Nanobody mutations against an Enterococcus asini flavodoxin domain

The nanobody covers a surface of the flavodoxin domain-containing protein from Enterococcus asini where helices meet a cluster of loops. Its framework, CDR1 and CDR2 lie against the helices, while CDR3 also reaches among the loops. Every structure and outcome described here is computed, and none comes from a measurement.

Target sequence: MEKVVIYATKTGTSAAVAEKIAQEQKAERYSYKEMPSLTKEQAVIYVGSIYAGQILGLEKVAKRLAAASEVTLVTVGLMAPELAETQKLRAAAIKKAQSKGDFLLGAHFSLQGSLDLDKLSFPQRTLIKAMYKQGKKNPTGELGSIVTALENFQPFEWIQVTEVLEKLSV

Starting nanobody: EVKLVESGGGLVQPGGSLRLSCAASGFSITLAFMGWYRQTPGKQRDLVADISSGGGADYGDSVKGRFTISRDNTKNTVYLQMNSLKPEDTAVYYCAAILLDDLDDLYWGQGTQVTVSS

A model of the two together, with the target as the first chain:
């Protein structure tokens, strides 16, 4: 089974993850905007950033992905993957993408990305700091858990990708 | 598409009240951290109130006790109740959102003018 890596990235993390996966899987790597036609002899690994609650690019290419034997999905979002809310958001995004094209979902790996505060505008940093302040008032609450994960998850932890690669080795 | 639309601004006398609304579409406000900013000419936008996905609220010192931020999840709308208005509250008010899963973009409404004058 030939493996093909497709990526959709906003800030570069998903592109870097896709590059690492493609190197280790000895697979060709494409942006979702430039992906080739697929066949049933191919299995796709789709690495997509979360954007506006959806998996970047996935709805746009869902019909084309249906030509492959299966799609393994690797999502990169800022909420911690172990949170029940994160799991619900990812499931909803996947279901929405599958309504646009009948691709076969194999496995899904949800990774936590990192936030580069230095690249944010002043008002955006202000609102994020306000979010941090509110989260810290109740550290064990839902927002508090998100804030704690974001503050502690710098830089991006590559062990998450190692775990994906271990599960892909067959 | 993520969209924020403010309404409820206008002219009011000192001591008066206004209620601003921010209708959101393209995302659920239950998955966002949201705030109201205000801006006077030549100055940066200042955060005056913020509300979490769970309904927790915080305020800037100059508006605490006079302004109340709230939300209605069924209408996907955030509000700013502004009481005891002062001339220094005169500004363009902007609704803003960050999505909890995608914090590297800040979304803005178009703004609504509030003018407090006798």
């Amino acid at each position: 089974m030939e493996k093909v890596v497709i990526y959709a990235t906003k800030t570069g993390t998903s592109a870097a993850v896709a590059e690492k996966i493609a190197q280790e899987q000895k697979a060709e790597r494409y942006s979702y905007k430039e992906m080739p036609s697929l066949t049933k002899e191919q299995a796709v690994i789709y690495v997509g950033s979360i954007y506006a609650g959806q998996i970047l690019g996935l709805e746009k290419v869902a019909k084309r992905l249906a030509a492959a034997s299966e799609v393994t999905l690797v999502t990169v979002g800022l909420m911690a993957p172990e949170l029940a809310e994160t799991q619900k958001l990812r499931a909803a995004a996947i279901k929405k993408a599958q309504s646009k094209g009948d691709f076969l979902l194999g496995a899904h790996f949800s990774l936590q990305g990192s936030l580069d505060l230095d690249k944010l505008s002043f008002p955006q940093r202000t609102l994020i700091k306000a979010m941090y302040k509110q989260g810290k008032k109740n550290p064990t609450g839902e927002l508090g858990s998100i804030v704690t994960a974001l503050e502690n998850f710098q830089p991006f932890e590559w062990i998450q990708v190692t775990e994906v690669l271990e599960k892909l080795s067959v | 598409e993520v969209k924020l639309v403010e309404s409820g601004g206008g002219l009011v006398q000192p001591g008066g009240s206004l209620r601003l609304s921010c209708a959101a579409s393209g995302f659920s406000i239950t998955l966002a951290f949201m705030g109201w900013y205000r801006q006077t000419p030549g100055k940066q936008r200042d955060l005056v109130a913020d509300i979490s996905s769970g309904g927790g609220a915080d305020y800037g010192d100059s508006v605490k006790g006079r302004f109340t931020i709230s939300r209605d999840n069924t209408k996907n709308t955030v509000y700013l109740q502004m009481n005891s208005l002062k001339p220094e509250d005169t500004a363009v008010y902007y609704c803003a959102a960050i999505l909890l899963d995608d914090l590297d973009d800040l979304y803005w409404g178009q703004g609504t003018q509030v003018t407090v004058s006798s």

Numbering is sequential along each chain and follows no antibody scheme. Mutations are always in the binder. Each step is made on, and compared with, the reference, meaning the best design so far.

Step 1 combines p.Leu99Phe, p.Asp102Asn and p.Asp105Glu in CDR3. Leu99 rests on target Ala52, both aspartates form salt bridges with target Lys10, and Asp102 also contacts target Tyr51 and the Ala52 backbone. Predicted affinity rises, and this becomes the reference. Phe99 stays on Ala52, while Asn102 and Glu105 only graze the target. Binder Asp104 also loses its bridge to Lys10, and binder Tyr107 gains a hydrogen bond to Tyr51. Pairing with Lys10 seems dispensable, though no single mutation can be credited.

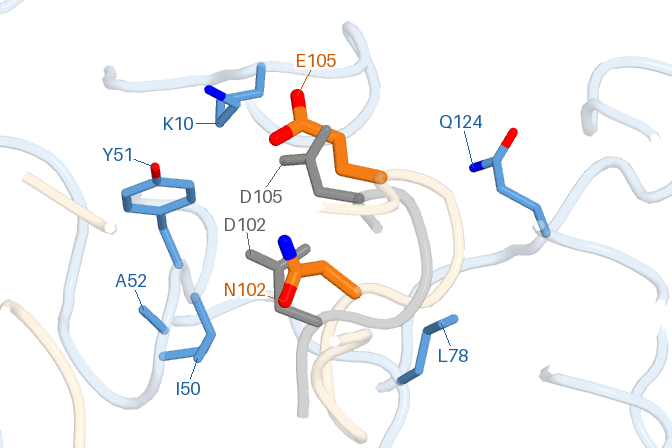
p.Asp102Asn and p.Asp105Glu near target Lys10, Tyr51 and Ala52, with old side chains gray, new ones orange and target residues blue. In every panel, a dashed line is a polar contact in that particular model; a bond that most other predictions lack is treated as absent in the text.

Step 2 is p.Ala57Ser in CDR2, where the alanine just brushes target Gln134. The prediction is essentially unchanged, and the reference stands. Serine lies loosely beside target Gln134 and Lys137, so its hydroxyl apparently finds no useful partner.

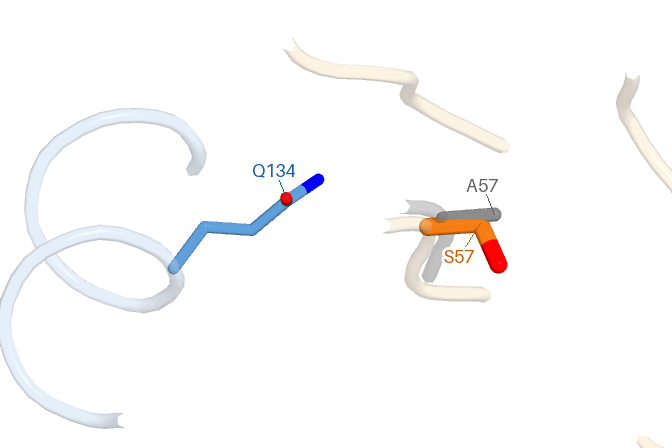
p.Ala57Ser beside target Gln134.

Step 3 pairs p.Ala57Thr, at that same peripheral site, with p.Leu106Ile in CDR3, where the leucine lies against target Pro123 and Gln124. The pair comes out ahead in the prediction and is carried forward. Thr57 remains marginal, and Ile106 keeps only Gln124. Elsewhere, binder Tyr37 reaches target Leu127, and binder Asn102 settles against target Tyr51 and hydrogen-bonds to the Ala52 backbone. Either β-branched residue may help by repositioning its neighbours.

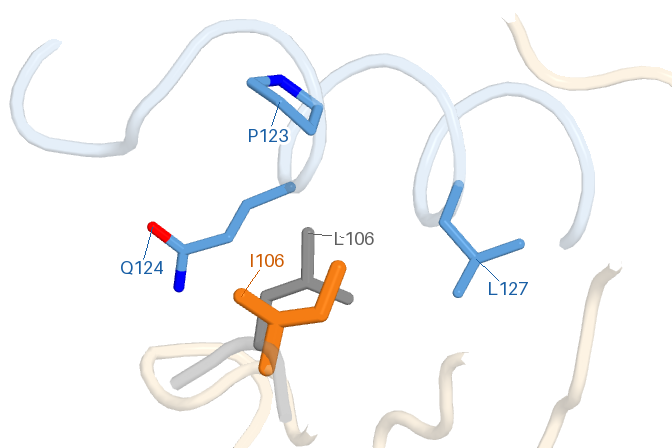
p.Leu106Ile beside target Pro123, Gln124 and Leu127.

Step 4, p.Leu100Ala, shortens a CDR3 side chain that now touches target Met79, Met131, Leu143 and Ile146. Predicted affinity rises, and the mutation joins the reference. Alanine retains only Met79, but binder Ile98 now reaches Met131, and binder Asp104 takes over from Tyr107 in hydrogen-bonding to target Tyr51. A small residue here plausibly lets the rest of the loop sit better.

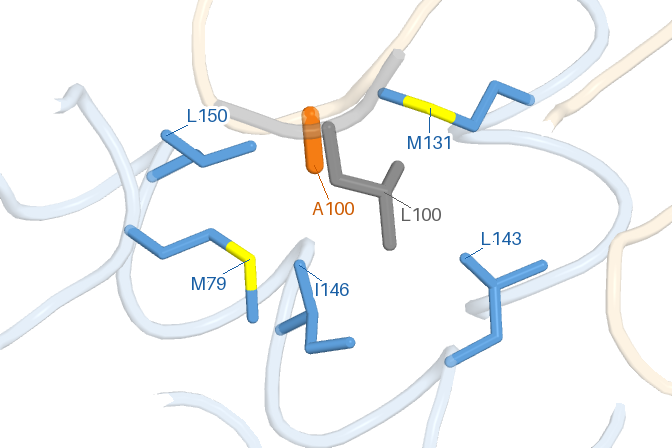
p.Leu100Ala among target Met79, Met131, Leu143 and Ile146.

Step 5 makes p.Asp50Glu in CDR2 and p.Tyr107Thr in CDR3. Asp50 hydrogen-bonds to target Gln134, while Tyr107 only skims target Lys10 and Tyr51. The design comes out far behind in the prediction and is dropped. Glu50 loses the hydrogen bond, Thr107 has no stable contact, and binder Asp58 loses its salt bridge to target Lys137. The longer acid may upset this polar patch, but the two mutations are not tested separately.

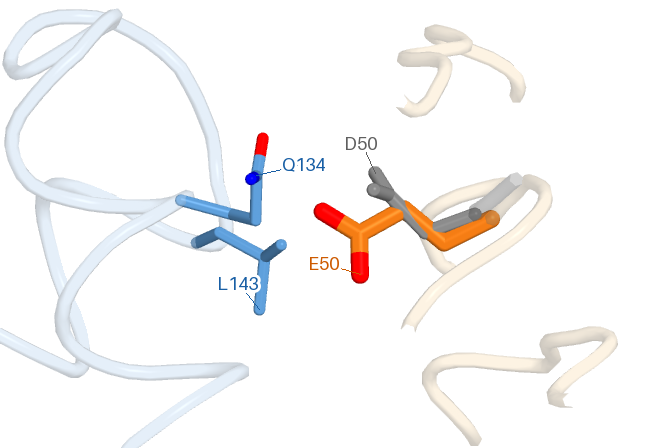
p.Asp50Glu near target Gln134 and Leu143, with the old binder laid onto the new pose.

Step 6 is p.Asp104Ile in CDR3. The aspartate touches target Thr11, hydrogen-bonds to Tyr51 and bonds through its backbone to Gln124. Predicted affinity falls sharply, so aspartate stays. Isoleucine keeps the Thr11 and Gln124 contacts but has no polar group for Tyr51, and binder Tyr37 comes away from target Pro123. The site seems to prefer a polar side chain.

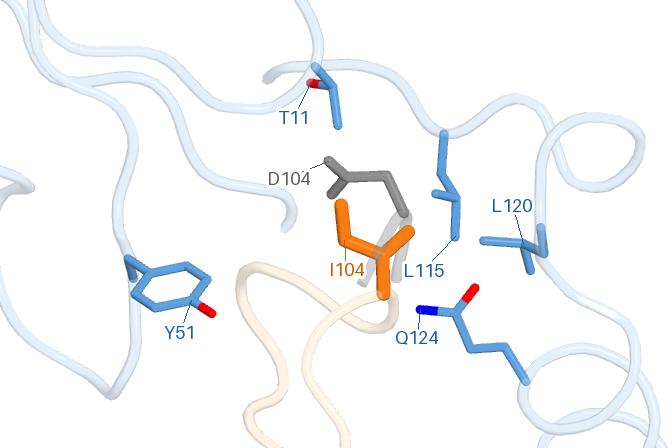
p.Asp104Ile among target Thr11, Tyr51 and Gln124.

Step 7 brings together p.Ser52Trp and p.Gly56Thr in CDR2 and p.Leu103Met in CDR3. Ser52 lies loosely by target Gln134 and Leu143, the Gly56 backbone bonds to Gln134, and Leu103 sits in a hydrophobic pocket of target Leu78, Leu115, Ile128 and Met131. The trio finishes far behind in the prediction and is discarded. Trp52 leans on Leu143, Thr56 keeps the backbone bond, and Met103 adds target Leu150. These contacts do not explain the loss.

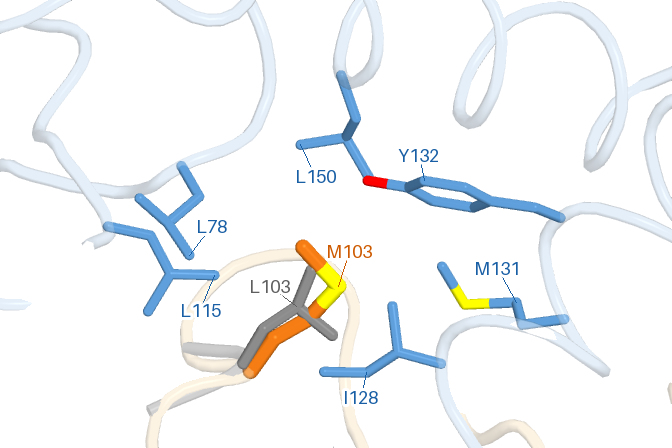
p.Leu103Met among target Leu78, Leu115, Ile128, Met131 and Leu150.

Step 8 is p.Asp101Ala in CDR3. The aspartate nestles against target Ile50, Gly77 and Met79, hydrogen-bonds to the backbone of Leu78 and Met79, and forms a salt bridge with Arg90. A large fall in predicted affinity follows, leaving the reference in place. Alanine keeps just Ile50 and a backbone-to-backbone bond with Leu78. The carboxylate probably anchors CDR3, since it can accept bonds from backbone amides while pairing with the arginine.

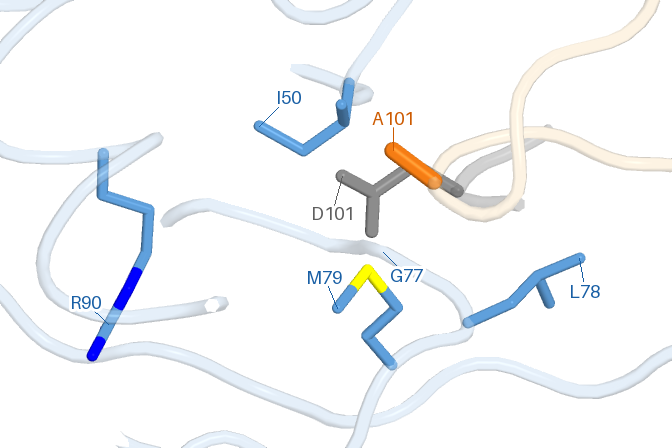
p.Asp101Ala beside target Ile50, Leu78, Met79 and Arg90.

Step 9, p.Asp101Thr, puts a hydroxyl-bearing residue in place of that same partner of target Arg90. This also comes out far behind in the prediction and is not kept. Threonine touches target Ile50 and Met79 and holds the main-chain bond, but makes neither the salt bridge nor the side-chain hydrogen bonds. A neutral polar group appears insufficient.

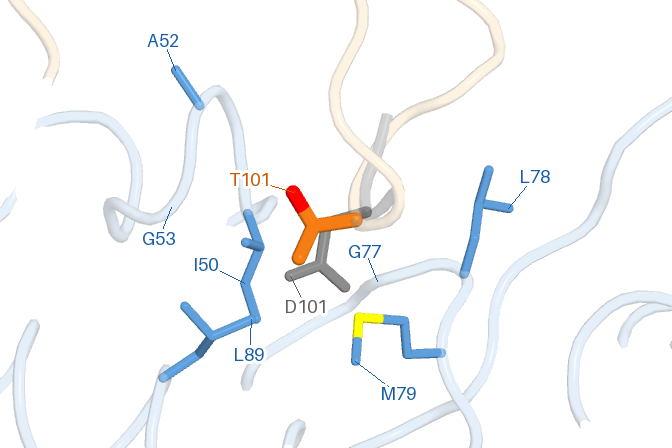
p.Asp101Thr beside target Ile50, Leu78 and Met79.

Step 10 tests p.Gly56Trp, at the CDR2 glycine whose backbone bonds to target Gln134. Predicted affinity falls steeply, and glycine is retained. Tryptophan preserves the bond and reaches target Asn138, while binder Ile98 leaves target Met131. The loop may need a backbone shape that glycine adopts most easily, which would also fit the threonine in step 7.

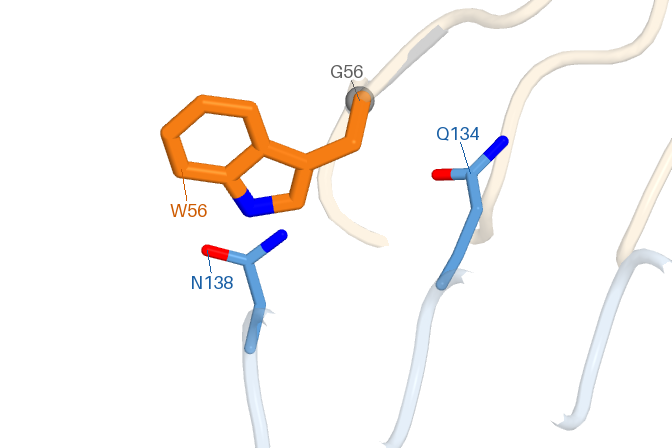
p.Gly56Trp near target Gln134 and Asn138.

Step 11 is p.Met34Phe in CDR1, where methionine makes only glancing contact with target Leu127. The two designs come out about level in the prediction, so the reference holds. Phenylalanine is similarly remote, and binder Asp50 gains a backbone bond to target Gln134. This position usually faces the nanobody's core, which could explain the indifference.

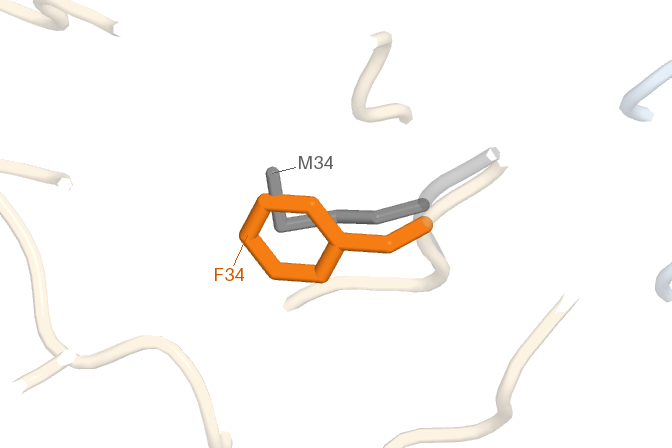
p.Met34Phe, with no target residue close enough to be drawn.

Step 12, p.Gly35Val, alters the next CDR1 residue, which likewise scarcely meets target Leu127. Predicted affinity falls, and the mutation is set aside. Valine does make contact with Leu127, but binder Phe33 loses that residue and binder Tyr37 loses its packing and hydrogen bond with target Pro123. The added bulk probably wedges the helix away from these aromatics.

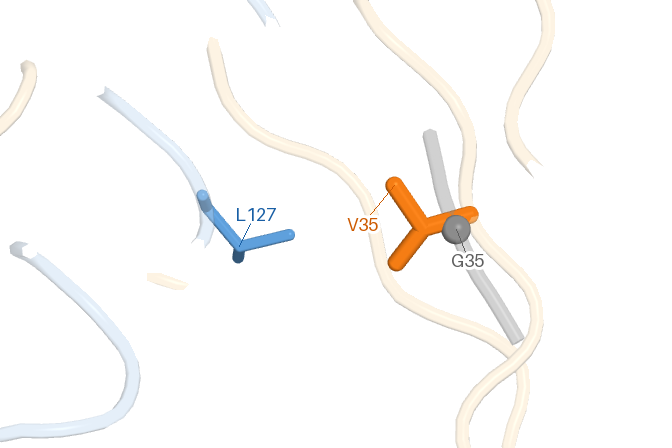
p.Gly35Val beside target Leu127.

Step 13 combines p.Thr57Ala, p.Ala100Lys and p.Asp104Ala. Thr57 brushes target Gln134 and Lys137, Ala100 touches target Met79, and Asp104 engages target Thr11, Tyr51 and Gln124. The prediction puts this design far behind, and none of it is kept. Lys100 gains a salt bridge to target Glu85 and a bond to the Glu142 backbone, Ala57 stays peripheral, and Ala104 keeps only its backbone bond. Losing the Asp104 side chain could account for the fall, as in step 6, though bulk at position 100 may contribute.

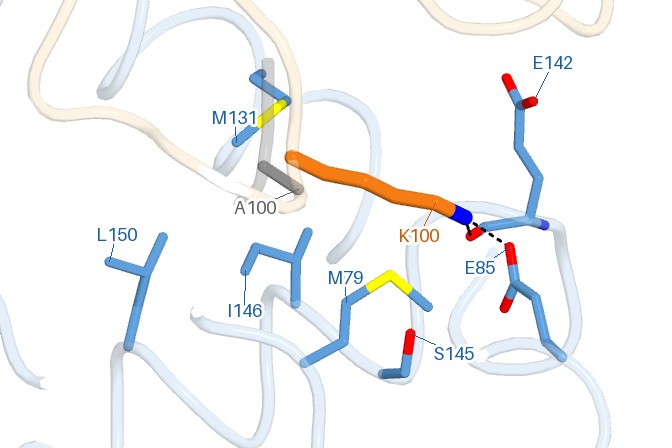
p.Ala100Lys among target Met79, Glu85, Glu142 and Ile146.

Step 14 is p.Ile98Asp in CDR3, where isoleucine lies across target Leu127, Ile128 and Met131. Predicted affinity falls a long way, and isoleucine remains. The complex cannot be modelled reliably, so the new contacts are unknown. Burying a charge against this hydrophobic helix face is likely to be costly.

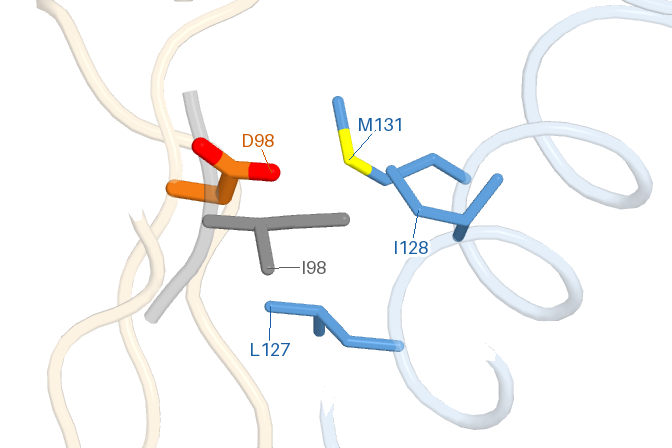
p.Ile98Asp with target Leu127, Ile128 and Met131.

Step 15 restores starting residues through p.Ala100Leu, p.Asn102Asp and p.Ile106Leu. Ala100 touches target Met79, Asn102 target Tyr51 and Ala52, and Ile106 target Gln124. The combination lands far behind in the prediction and is abandoned. Both leucines regain their wider contacts and Asp102 adds target Ile50, but binder Tyr37 loses target Leu127 and binder Ile98 loses target Met131. This reverses gains from steps 3 and 4, suggesting that the fit of neighbouring residues outweighs extra local contact.

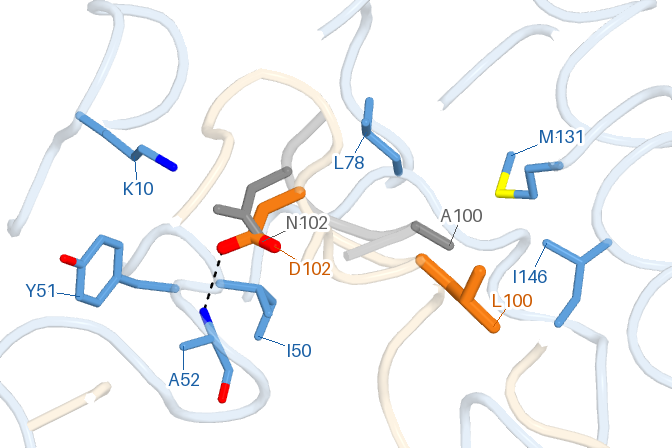
p.Ala100Leu and p.Asn102Asp near target Ile50, Tyr51, Met131 and Ile146.

Step 16 joins p.Gly56Leu, at the backbone link to target Gln134, with p.Asp101Tyr, at the acid held by target Leu78, Met79 and Arg90. Predicted affinity falls heavily, and the reference is unchanged. Leu56 adds target Asn138, and Tyr101 spreads onto target Gly53 and Leu89 but loses all of the aspartate's polar bonds. Both positions have been sensitive when mutated alone, so either may be responsible.

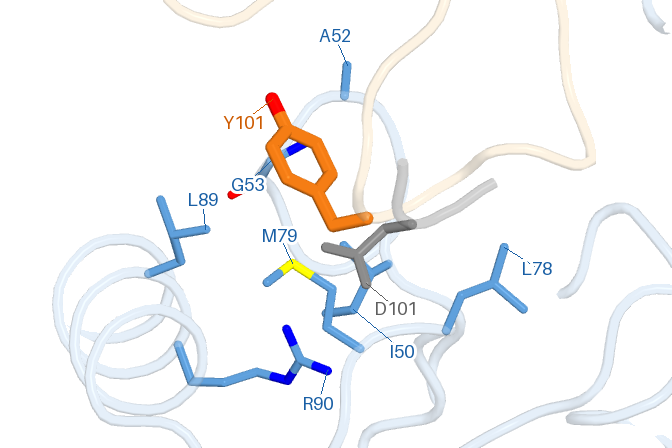
p.Asp101Tyr among target Ile50, Gly53, Met79, Leu89 and Arg90.

Step 17 makes p.Thr57Ala, p.Asp101Phe and p.Ile106Leu, replacing residues that respectively graze target Gln134, pair with target Arg90 and rest on target Gln124. The result trails far behind in the prediction and is not adopted. Phe101 contacts target Ile50, Ala52, Gly53, Met79 and Leu89 without any polar bond, Ala57 stays marginal, and Leu106 regains target Pro123. Hydrophobic contact seems a poor substitute for the carboxylate, although the two reversions may share the blame.

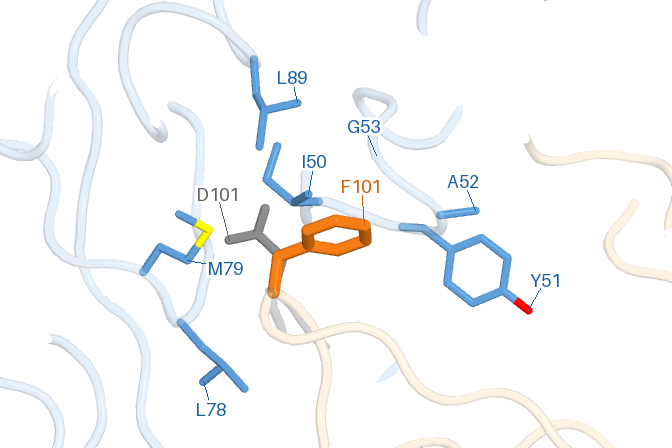
p.Asp101Phe among target Ile50, Ala52, Gly53, Met79 and Leu89.

Step 18 is p.Glu105Ala in CDR3, where glutamate lies against target Tyr51. The mutant comes out behind in the prediction, so glutamate stays. Alanine still touches Tyr51, but binder Asn102 and Asp104 lose their hydrogen bonds to target Ala52 and Tyr51, respectively. The longer side chain may help hold this stretch of loop in position.

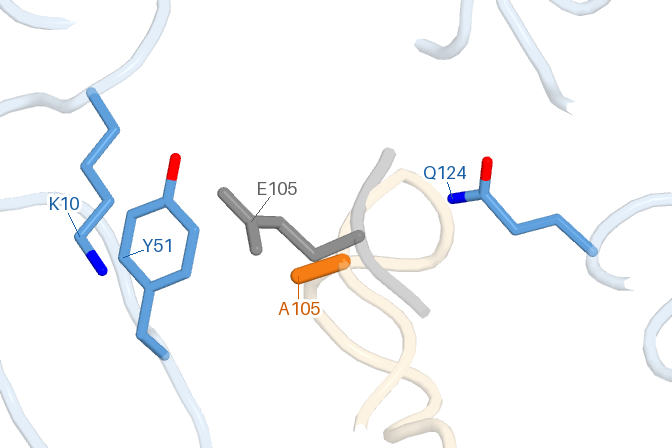
p.Glu105Ala near target Lys10, Tyr51 and Gln124.

The best design overall is the reference set in step 4, carrying p.Ala57Thr, p.Leu99Phe, p.Leu100Ala, p.Asp102Asn, p.Asp105Glu and p.Leu106Ile. It comes out far ahead of the start in the prediction, and its interface is modelled with confidence.

Final nanobody: EVKLVESGGGLVQPGGSLRLSCAASGFSITLAFMGWYRQTPGKQRDLVADISSGGGTDYGDSVKGRFTISRDNTKNTVYLQMNSLKPEDTAVYYCAAIFADNLDEIYWGQGTQVTVSS

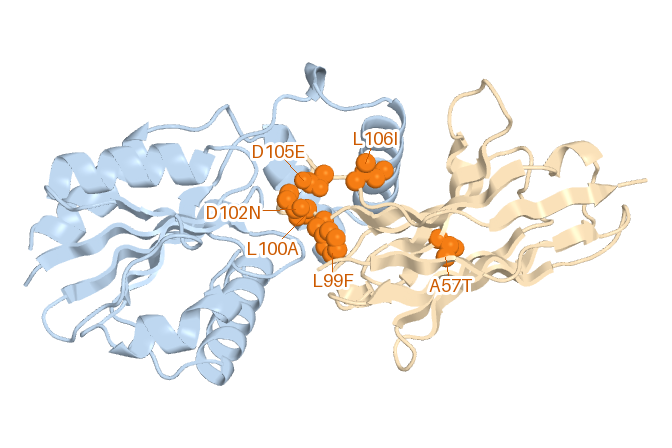
The whole final complex, with the target pale blue, the binder pale orange and side chains that differ from the start as orange spheres.

Against this target, the predictions favor a CDR3 that combines precise polar contacts with hydrophobic packing. Binder position 101 wants aspartate, facing target Arg90 and the Leu78 and Met79 backbone. Position 98 wants a hydrophobic residue such as isoleucine against target Leu127, Ile128 and Met131. Alanine is favored at binder position 100, and Asp104 and Glu105 are worth keeping beside target Tyr51. Binder Leu103 fills a hydrophobic pocket, though it, like Thr57, Phe99, Asn102 and Ile106, is judged only alongside other mutations.

Outside CDR3, the predictions favor binder Phe33, Tyr37 and Leu47 lying close against the helix around target Leu127, with Gly35 leaving room. They also favor keeping binder Asp50 and Gly56 bonded to target Gln134, and binder Asp58 paired with target Lys133 and Lys137. They argue against a negative charge at binder position 98, bulk at 35, 56 or 100, and removing the acids at 101 or 104. A side chain that touches more of the target often lowers predicted affinity when established contacts nearby are lost.